Q: The target is a cold shock domain-containing protein from the Terrabacteria group, possibly one domain of it: MARGKIKRIFAERGYGFIRLEDNSEVFFHRSSVKDTAFESLAEGQEVEVQVQSAARGPRASEVKPVQEQSRT

The starting nanobody, numbered sequentially along its chain, is: QVQLQESGGGLVQAGGSLRLSCAASGSTSSIDYSGWYRQAPGKEREFVAGIDSDGIIDYADSVKGRFTISRDNAKNTVYLQMNSLKPEDTAVYYCAVLKISYDGRTGRYTGQTDYWGQGTQVTVSS

Computed backbone of the complex, before any changes:
Amino acid sequence: MARGKIKRIFAERGYGFIRLEDNSEVFFHRSSVKDTAFESLAEGQEVEVQVQSAARGPRASEVKPVQEQSRT
Amino acid sequence: QVQLQESGGGLVQAGGSLRLSCAASGSTSSIDYSGWYRQAPGKEREFVAGIDSDGIIDYADSVKGRFTISRDNAKNTVYLQMNSLKPEDTAVYYCAVLKISYDGRTGRYTGQTDYWGQGTQVTVSS
């Protein structure tokens, strides 16, 4: 799993883009979202991503929120 | 560069079925995502179903189990089979396709273009 932040969400269309820590980008579709609803994701949110290579660019096979403990 | 034409809409009684078609022409060789959307009078357009270039499918919760999206690549056509129709499904149904630009040298996506059809009316009477 790679880590990144959601760069852009097109909520009506059901897809978005993630910027990974290595500065590359991954396309994701709402069907790849795990552990939460696609509609609850926000631009800038940290996520973990399973990346698949594809001819037209990297794709996410899994996108899920980073599960970290809350801080006070 | 991509033209989309929906067909198959019409009037049907609740519980009935319709099959929508979306024929694509033009620069169709690199479509990254195809989907169906609908807009009822006085409401915002909403996502219904989508299929990506690898065949991964998603549905809105309101249509899961009743609607099926499929694709015939030889005909450049995407279908929406709508079963168990309800009056709440009444809307203009649009197909749309997405083309995205990827730069392998930078590892980044450089743009996206959405193409929309003109829409087909589906009316479900009670």

A: Every structure and every effect on binding described here comes from computation, not from measurement.

Q: What does the first trial, I56R in the binder's CDR2, do?

A: Predicted binding is unchanged. Ile56 only grazes the target's Ser31, whereas the longer arginine reaches a hydrogen bond with the target's Gln52. The binder's Gln112 also gains contact with target Phe17. These additions bring no clear benefit, and the starting design remains the current lead.

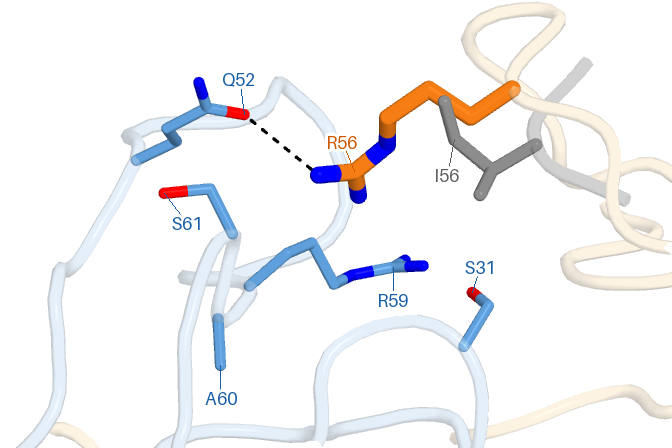
I56R near target Ser31, Gln52, Arg59, Ala60 and Ser61, with the old side chain gray, the new one orange and target residues blue. Dashes in these pictures mark polar contacts in a single prediction; the discussion ignores those that don't recur across predictions.

Q: And I57M/L98M/R108E, spanning CDR2 and CDR3?

A: This comes out behind in the prediction and is dropped. Met57 loses isoleucine's faint contact with the target's His29 and Ser31, while Met98 keeps leucine's place against target Tyr15 and Phe27. Glu108 turns a like-charge encounter with target Arg19 into a salt bridge, but sits near the equally negative Glu25 and loses the hydrogen bond to the Asn23 backbone. It may simply trade one repulsion for another, though no mutation can be blamed individually.

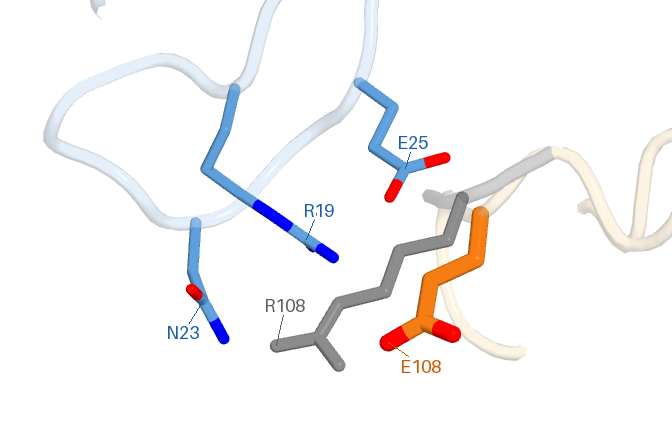
R108E beside target Arg19, Asn23 and Glu25.

Q: What about D58I in CDR2?

A: It scores level with the current lead and is not kept. Asp58 forms a salt bridge with the target's Arg30 and touches His29 and Ser31. Isoleucine retains only contact with Arg30 and Ser31, so that salt bridge appears dispensable.

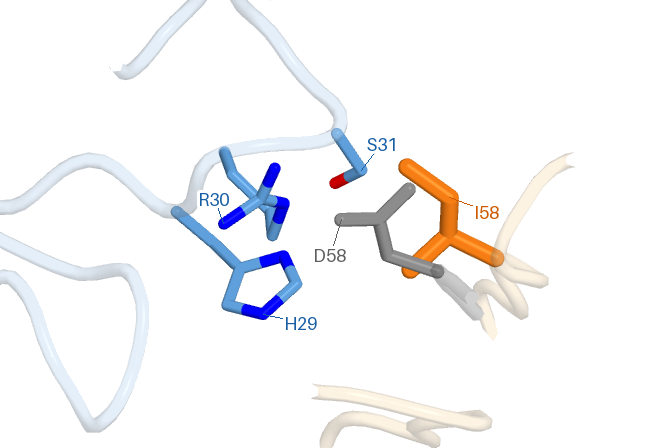
D58I with target His29, Arg30 and Ser31.

Q: How does R108L in CDR3 fare?

A: Predicted binding stays the same, as does the current lead. Leucine still rests against the target's Glu25 but leaves Arg19 and gives up the bond to the Asn23 backbone. Relief from the neighboring positive charge may offset the lost contacts.

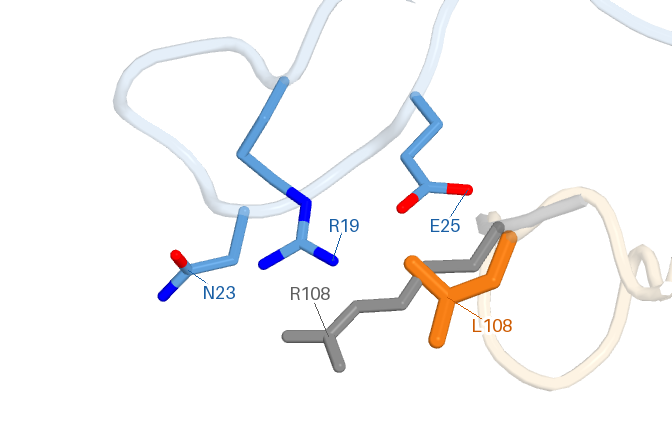
R108L with target Arg19, Asn23 and Glu25.

Q: What happens with G107K, next door?

A: Predicted binding is improved, and this becomes the current lead. Gly107 hydrogen-bonds to the target's Glu25, backbone to backbone. Lysine preserves that bond and lays its side chain against target Ser24. The added contact, and perhaps a less flexible loop, may explain the gain; no new salt bridge appears.

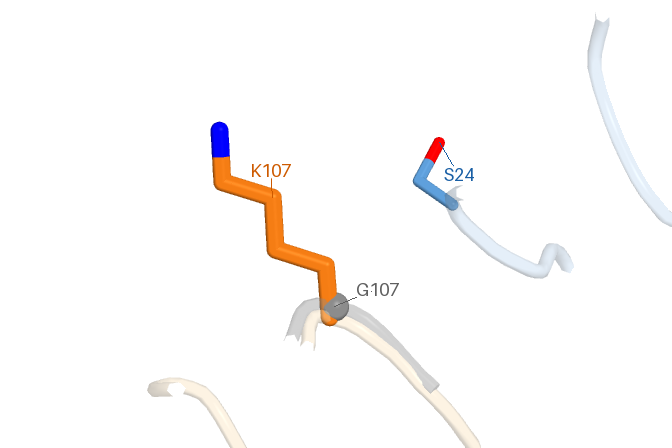
G107K next to target Ser24.

Q: And Y109F, also in CDR3?

A: It scores above the current lead and is carried forward. Either ring nestles among the target's Phe17, Glu25, Val26, Phe27, Gly57 and Pro58, with a backbone hydrogen bond to Glu25. Removing the hydroxyl loses bonds to the Gly57 and Pro58 backbone, and the binder's Ser53 loses its bond to target Arg59. This largely hydrophobic patch may prefer a nonpolar ring, since a buried polar group must shed its water.

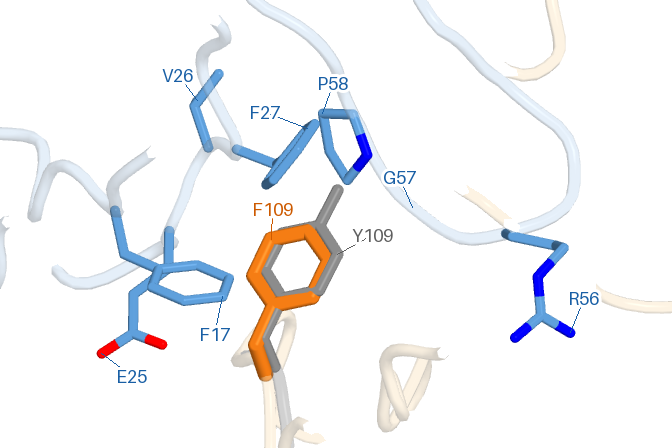
Y109F among target Phe17, Glu25, Val26, Phe27, Arg56, Gly57 and Pro58.

Q: What does I56R do in this background?

A: Predicted binding is again unchanged, so it is left out. In place of isoleucine's light touch on target Ser31, arginine now bonds to the target's Ala60 backbone. Its different partner this time suggests that it has no settled position.

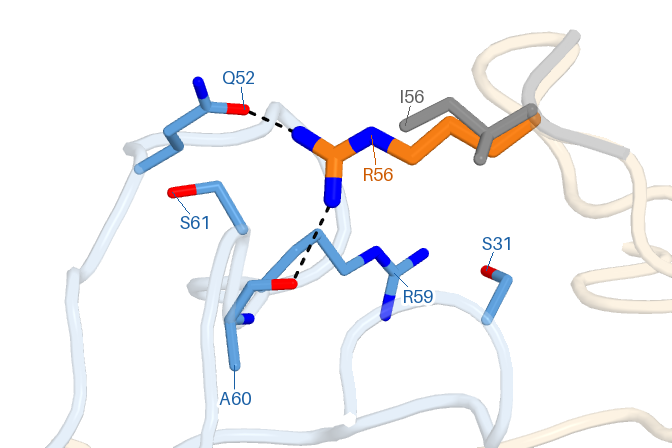
I56R with target Ser31, Gln52, Arg59, Ala60 and Ser61.

Q: And combined as Y33A/I51S/I56R, across CDR1 and CDR2?

A: The design comes out far ahead in the prediction, and all three mutations enter the current lead. Ala33 gives up tyrosine's hydrogen bond and close contact with the target's His29, and Ser51, unlike isoleucine, brushes that histidine. The binder's Arg56 now bonds through its backbone to target Ser31, hydrogen-bonds to Gln52 and leans on Ser61. Elsewhere, binder Gln112 gains contact with target Tyr15, and binder Tyr37 loses a bond to target Arg13. Smaller side chains may let CDR2 settle closer, but this trial cannot divide the credit.

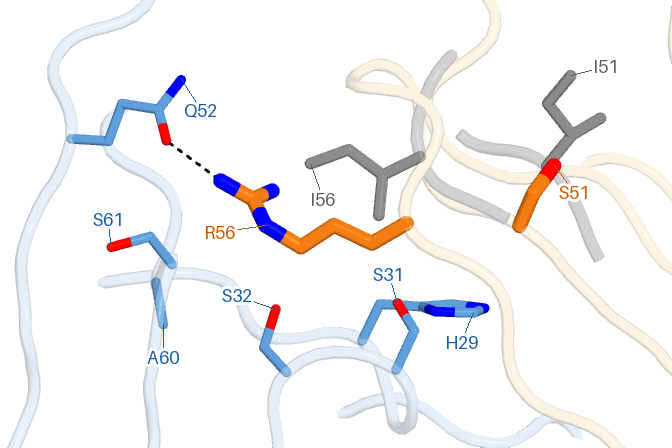
I56R and I51S with target His29, Ser31, Ser32, Gln52, Ala60 and Ser61.

Q: What about S30K in CDR1?

A: It makes no difference to predicted binding and is not adopted. Serine and lysine both touch the target's Arg56 and bond to it through their backbone, an interaction that needs no particular side chain.

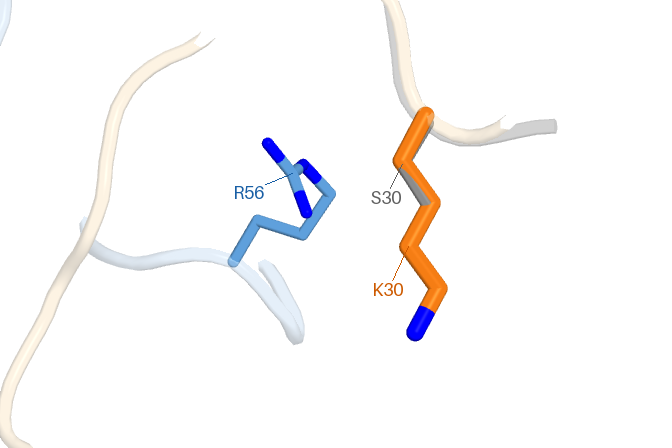
S30K beside target Arg56.

Q: How does D32E/S53K/Q112R, with a mutation in each CDR, fare?

A: Predicted binding is sharply reduced, and the variant is discarded. In the current lead, Asp32 forms salt bridges with the target's Arg56 and Arg59, Ser53 again bonds to Arg59, and Gln112 lies against target Phe10, Tyr15 and Phe17. The variant cannot be placed reliably on the target, so its contacts are unknown. Lysine near Arg59 could be repelled, and arginine may suit the aromatic patch poorly, but both are conjectures.

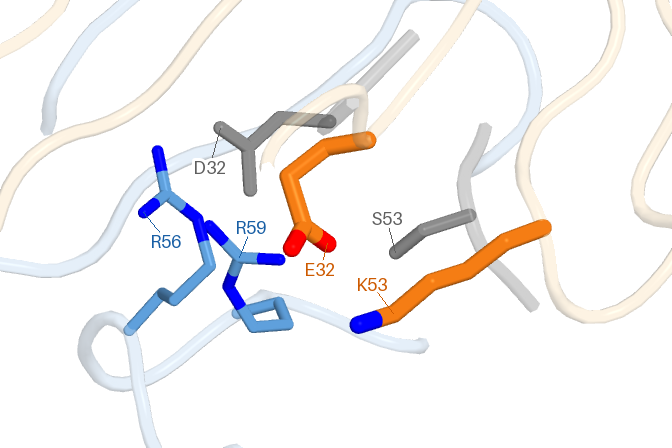
D32E and S53K near target Arg56 and Arg59, with the variant laid onto the earlier design's pose.

Q: What does Q112V do in CDR3?

A: It scores below the current lead and is set aside. Valine keeps glutamine's contacts with the target's Tyr15 and Phe17 but no longer meets Phe10. Reach seems to matter more here than added hydrophobicity.

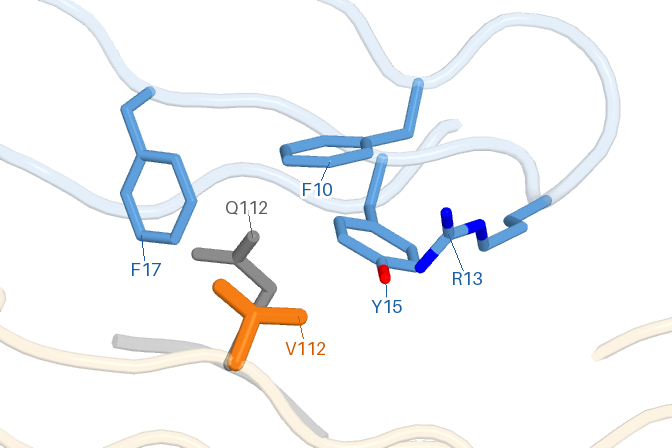
Q112V with target Phe10, Arg13, Tyr15 and Phe17.

Q: And D52Y/R56Y/I100V, in CDR2 and CDR3?

A: Predicted binding is reduced, so the current lead stands. Tyr52 touches the target's His29 as aspartate did. Tyr56 also meets His29, abandoning arginine's contacts with target Ser31, Gln52 and Ser61. Val100 keeps isoleucine's contacts with target Phe27 and Arg56 and adds Phe17. The binder's Asp54 and Tyr37 gain bonds to target His29 and Arg13 respectively, while binder Asp58 loses its salt bridge. Losing the arginine's contacts is a plausible cause, though not an isolated one.

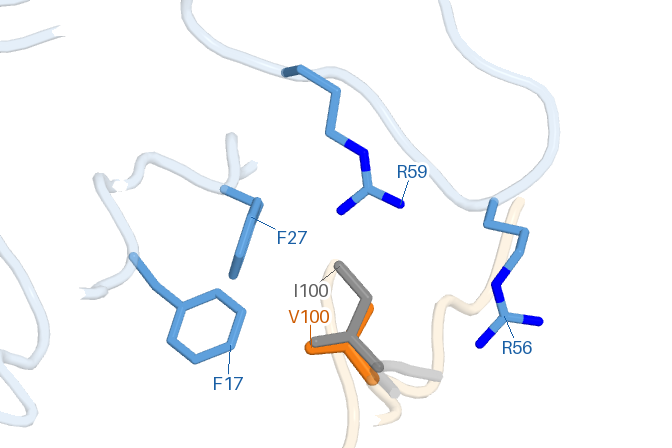
I100V with target Phe17, Phe27, Arg56 and Arg59.

Q: What about D32Y/R56K/I100V?

A: It falls far behind in the prediction and is not kept. Tyr32 lies against the target's Phe27 and Arg56, without aspartate's salt bridges to Arg56 and Arg59. Lys56 only skims target Ser31, and Val100 trades target Phe27 and Arg56 for Phe17. The binder's Ser30 and Phe47 lose their contacts, while its Ile31, Tyr37 and Asp52 pick up polar ones, suggesting a shifted pose. Losing both the acid at 32 and the arginine's bonds may be costly, but their shares are unknown.

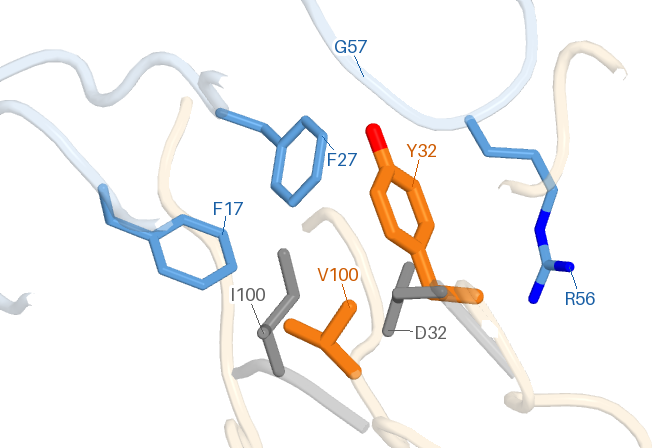
D32Y and I100V with target Phe17, Phe27, Arg56 and Gly57, with the old binder laid onto the new pose.

Q: What happens when A33Y restores the original CDR1 residue?

A: Predicted binding is greatly reduced, and alanine stays. Tyrosine regains its hydrogen bond and close contact with the target's His29, which alanine hardly reaches, but the binder's Arg56 loses its backbone bond to target Ser31. This single mutation shows that Ala33 matters in the current lead. The bulky ring probably holds CDR2 away from the target, which could also explain why I56R alone gained nothing.

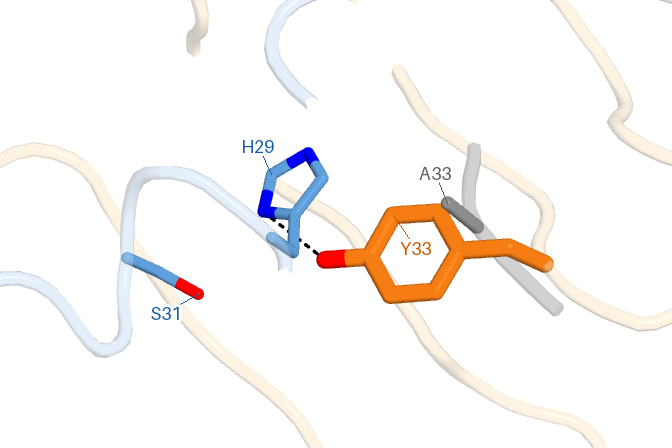
A33Y with target His29 and Ser31.

Q: And D32E by itself?

A: It ties with the current lead in the prediction and is not taken up. Glutamate keeps the salt bridge to target Arg59, loses the one to target Arg56 and touches Phe27, while binder Tyr37 regains a bond to target Arg13. Either acid seems acceptable, so the collapse of D32E/S53K/Q112R more likely involves the other mutations, or the combination.

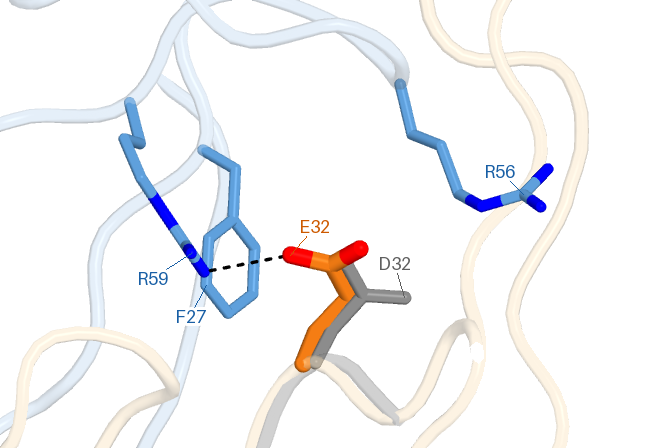
D32E with target Phe27, Arg56 and Arg59.

Q: How does I57L in CDR2 do?

A: Predicted binding holds steady, and isoleucine remains. Both side chains make only glancing contact with the target's Ser31, so a change of branching has little to act on.

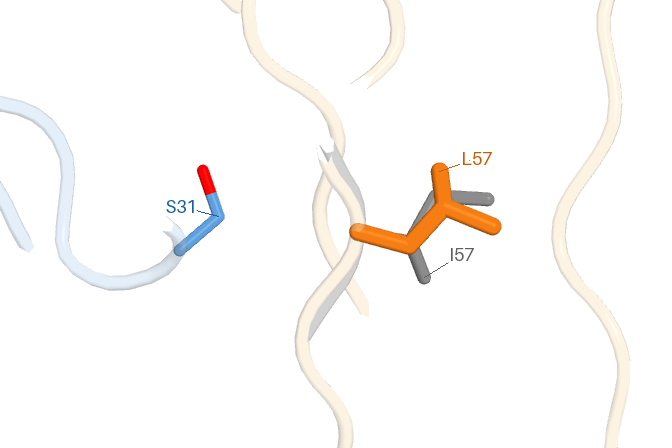
I57L near target Ser31.

Q: What does F109W do in CDR3?

A: It comes out behind in the prediction and is dropped. Tryptophan keeps phenylalanine's contacts and adds hydrogen bonds to the backbone of target Glu25 and Pro58. However, the binder's Ile100 and Tyr102 lose their hold on target Arg56, although Ile100 gains Phe17. The larger ring may displace its neighbors. As with tyrosine, extra hydrogen bonds here do not bring better predicted binding.

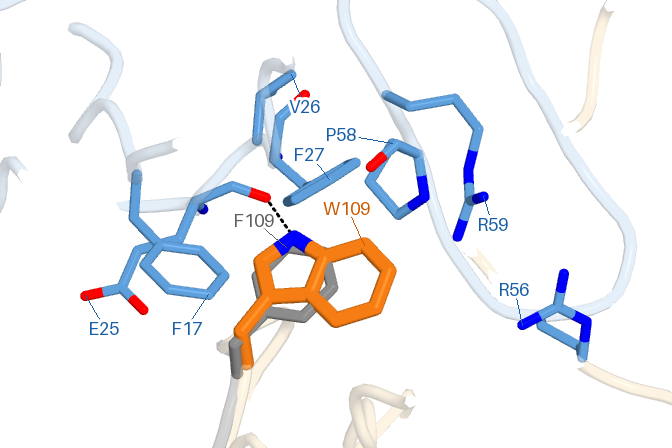
F109W among target Phe17, Glu25, Val26, Phe27, Arg56, Pro58 and Arg59.

Q: Which design is best overall?

A: The current lead, Y33A/I51S/I56R/G107K/Y109F, scores far above the start and has a confidently predicted interface. Its sequence is: QVQLQESGGGLVQAGGSLRLSCAASGSTSSIDASGWYRQAPGKEREFVAGSDSDGRIDYADSVKGRFTISRDNAKNTVYLQMNSLKPEDTAVYYCAVLKISYDGRTKRFTGQTDYWGQGTQVTVSS

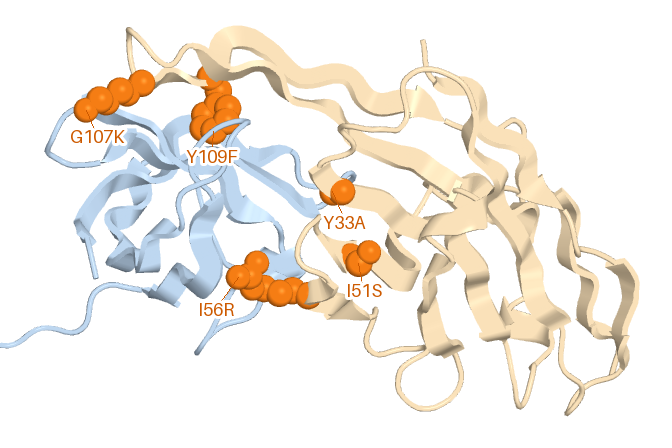
The whole final complex, with the target pale blue, the binder pale orange and side chains that differ from the start as orange spheres.

Q: What does this target want from a binder?

A: The predictions favor CDR3 covering the target's aromatic face, with phenylalanine at 109 against Phe17 and Phe27, and the longer glutamine over valine at 112 to reach Phe10. Binder Leu98 and Ile100 add hydrophobic contact, though neither was tested alone. At 107, lysine is preferred to glycine, keeping the backbone bond to target Glu25 while touching Ser24.

Near the target's His29, they favor a small alanine at 33, alongside Ser51 and an arginine at 56 that engages target Ser31, Gln52 and Ser61; the separate worth of those last two mutations is unresolved. Either acid serves at 32, facing target Arg59. The binder's Arg45 and Asp114 pair with target Glu12 and Arg13 but are untested, while positions 30, 57, 58 and 108 tolerate the single mutations tried.

The predictions argue against tyrosine at 33 and against a larger or more polar ring at 109. Less certainly, they discourage removing the acid at 32, replacing the arginine at 56, or adding positive charge at 53 and 112. Here, a side chain's fit with its neighbors appears to matter more than an extra hydrogen bond.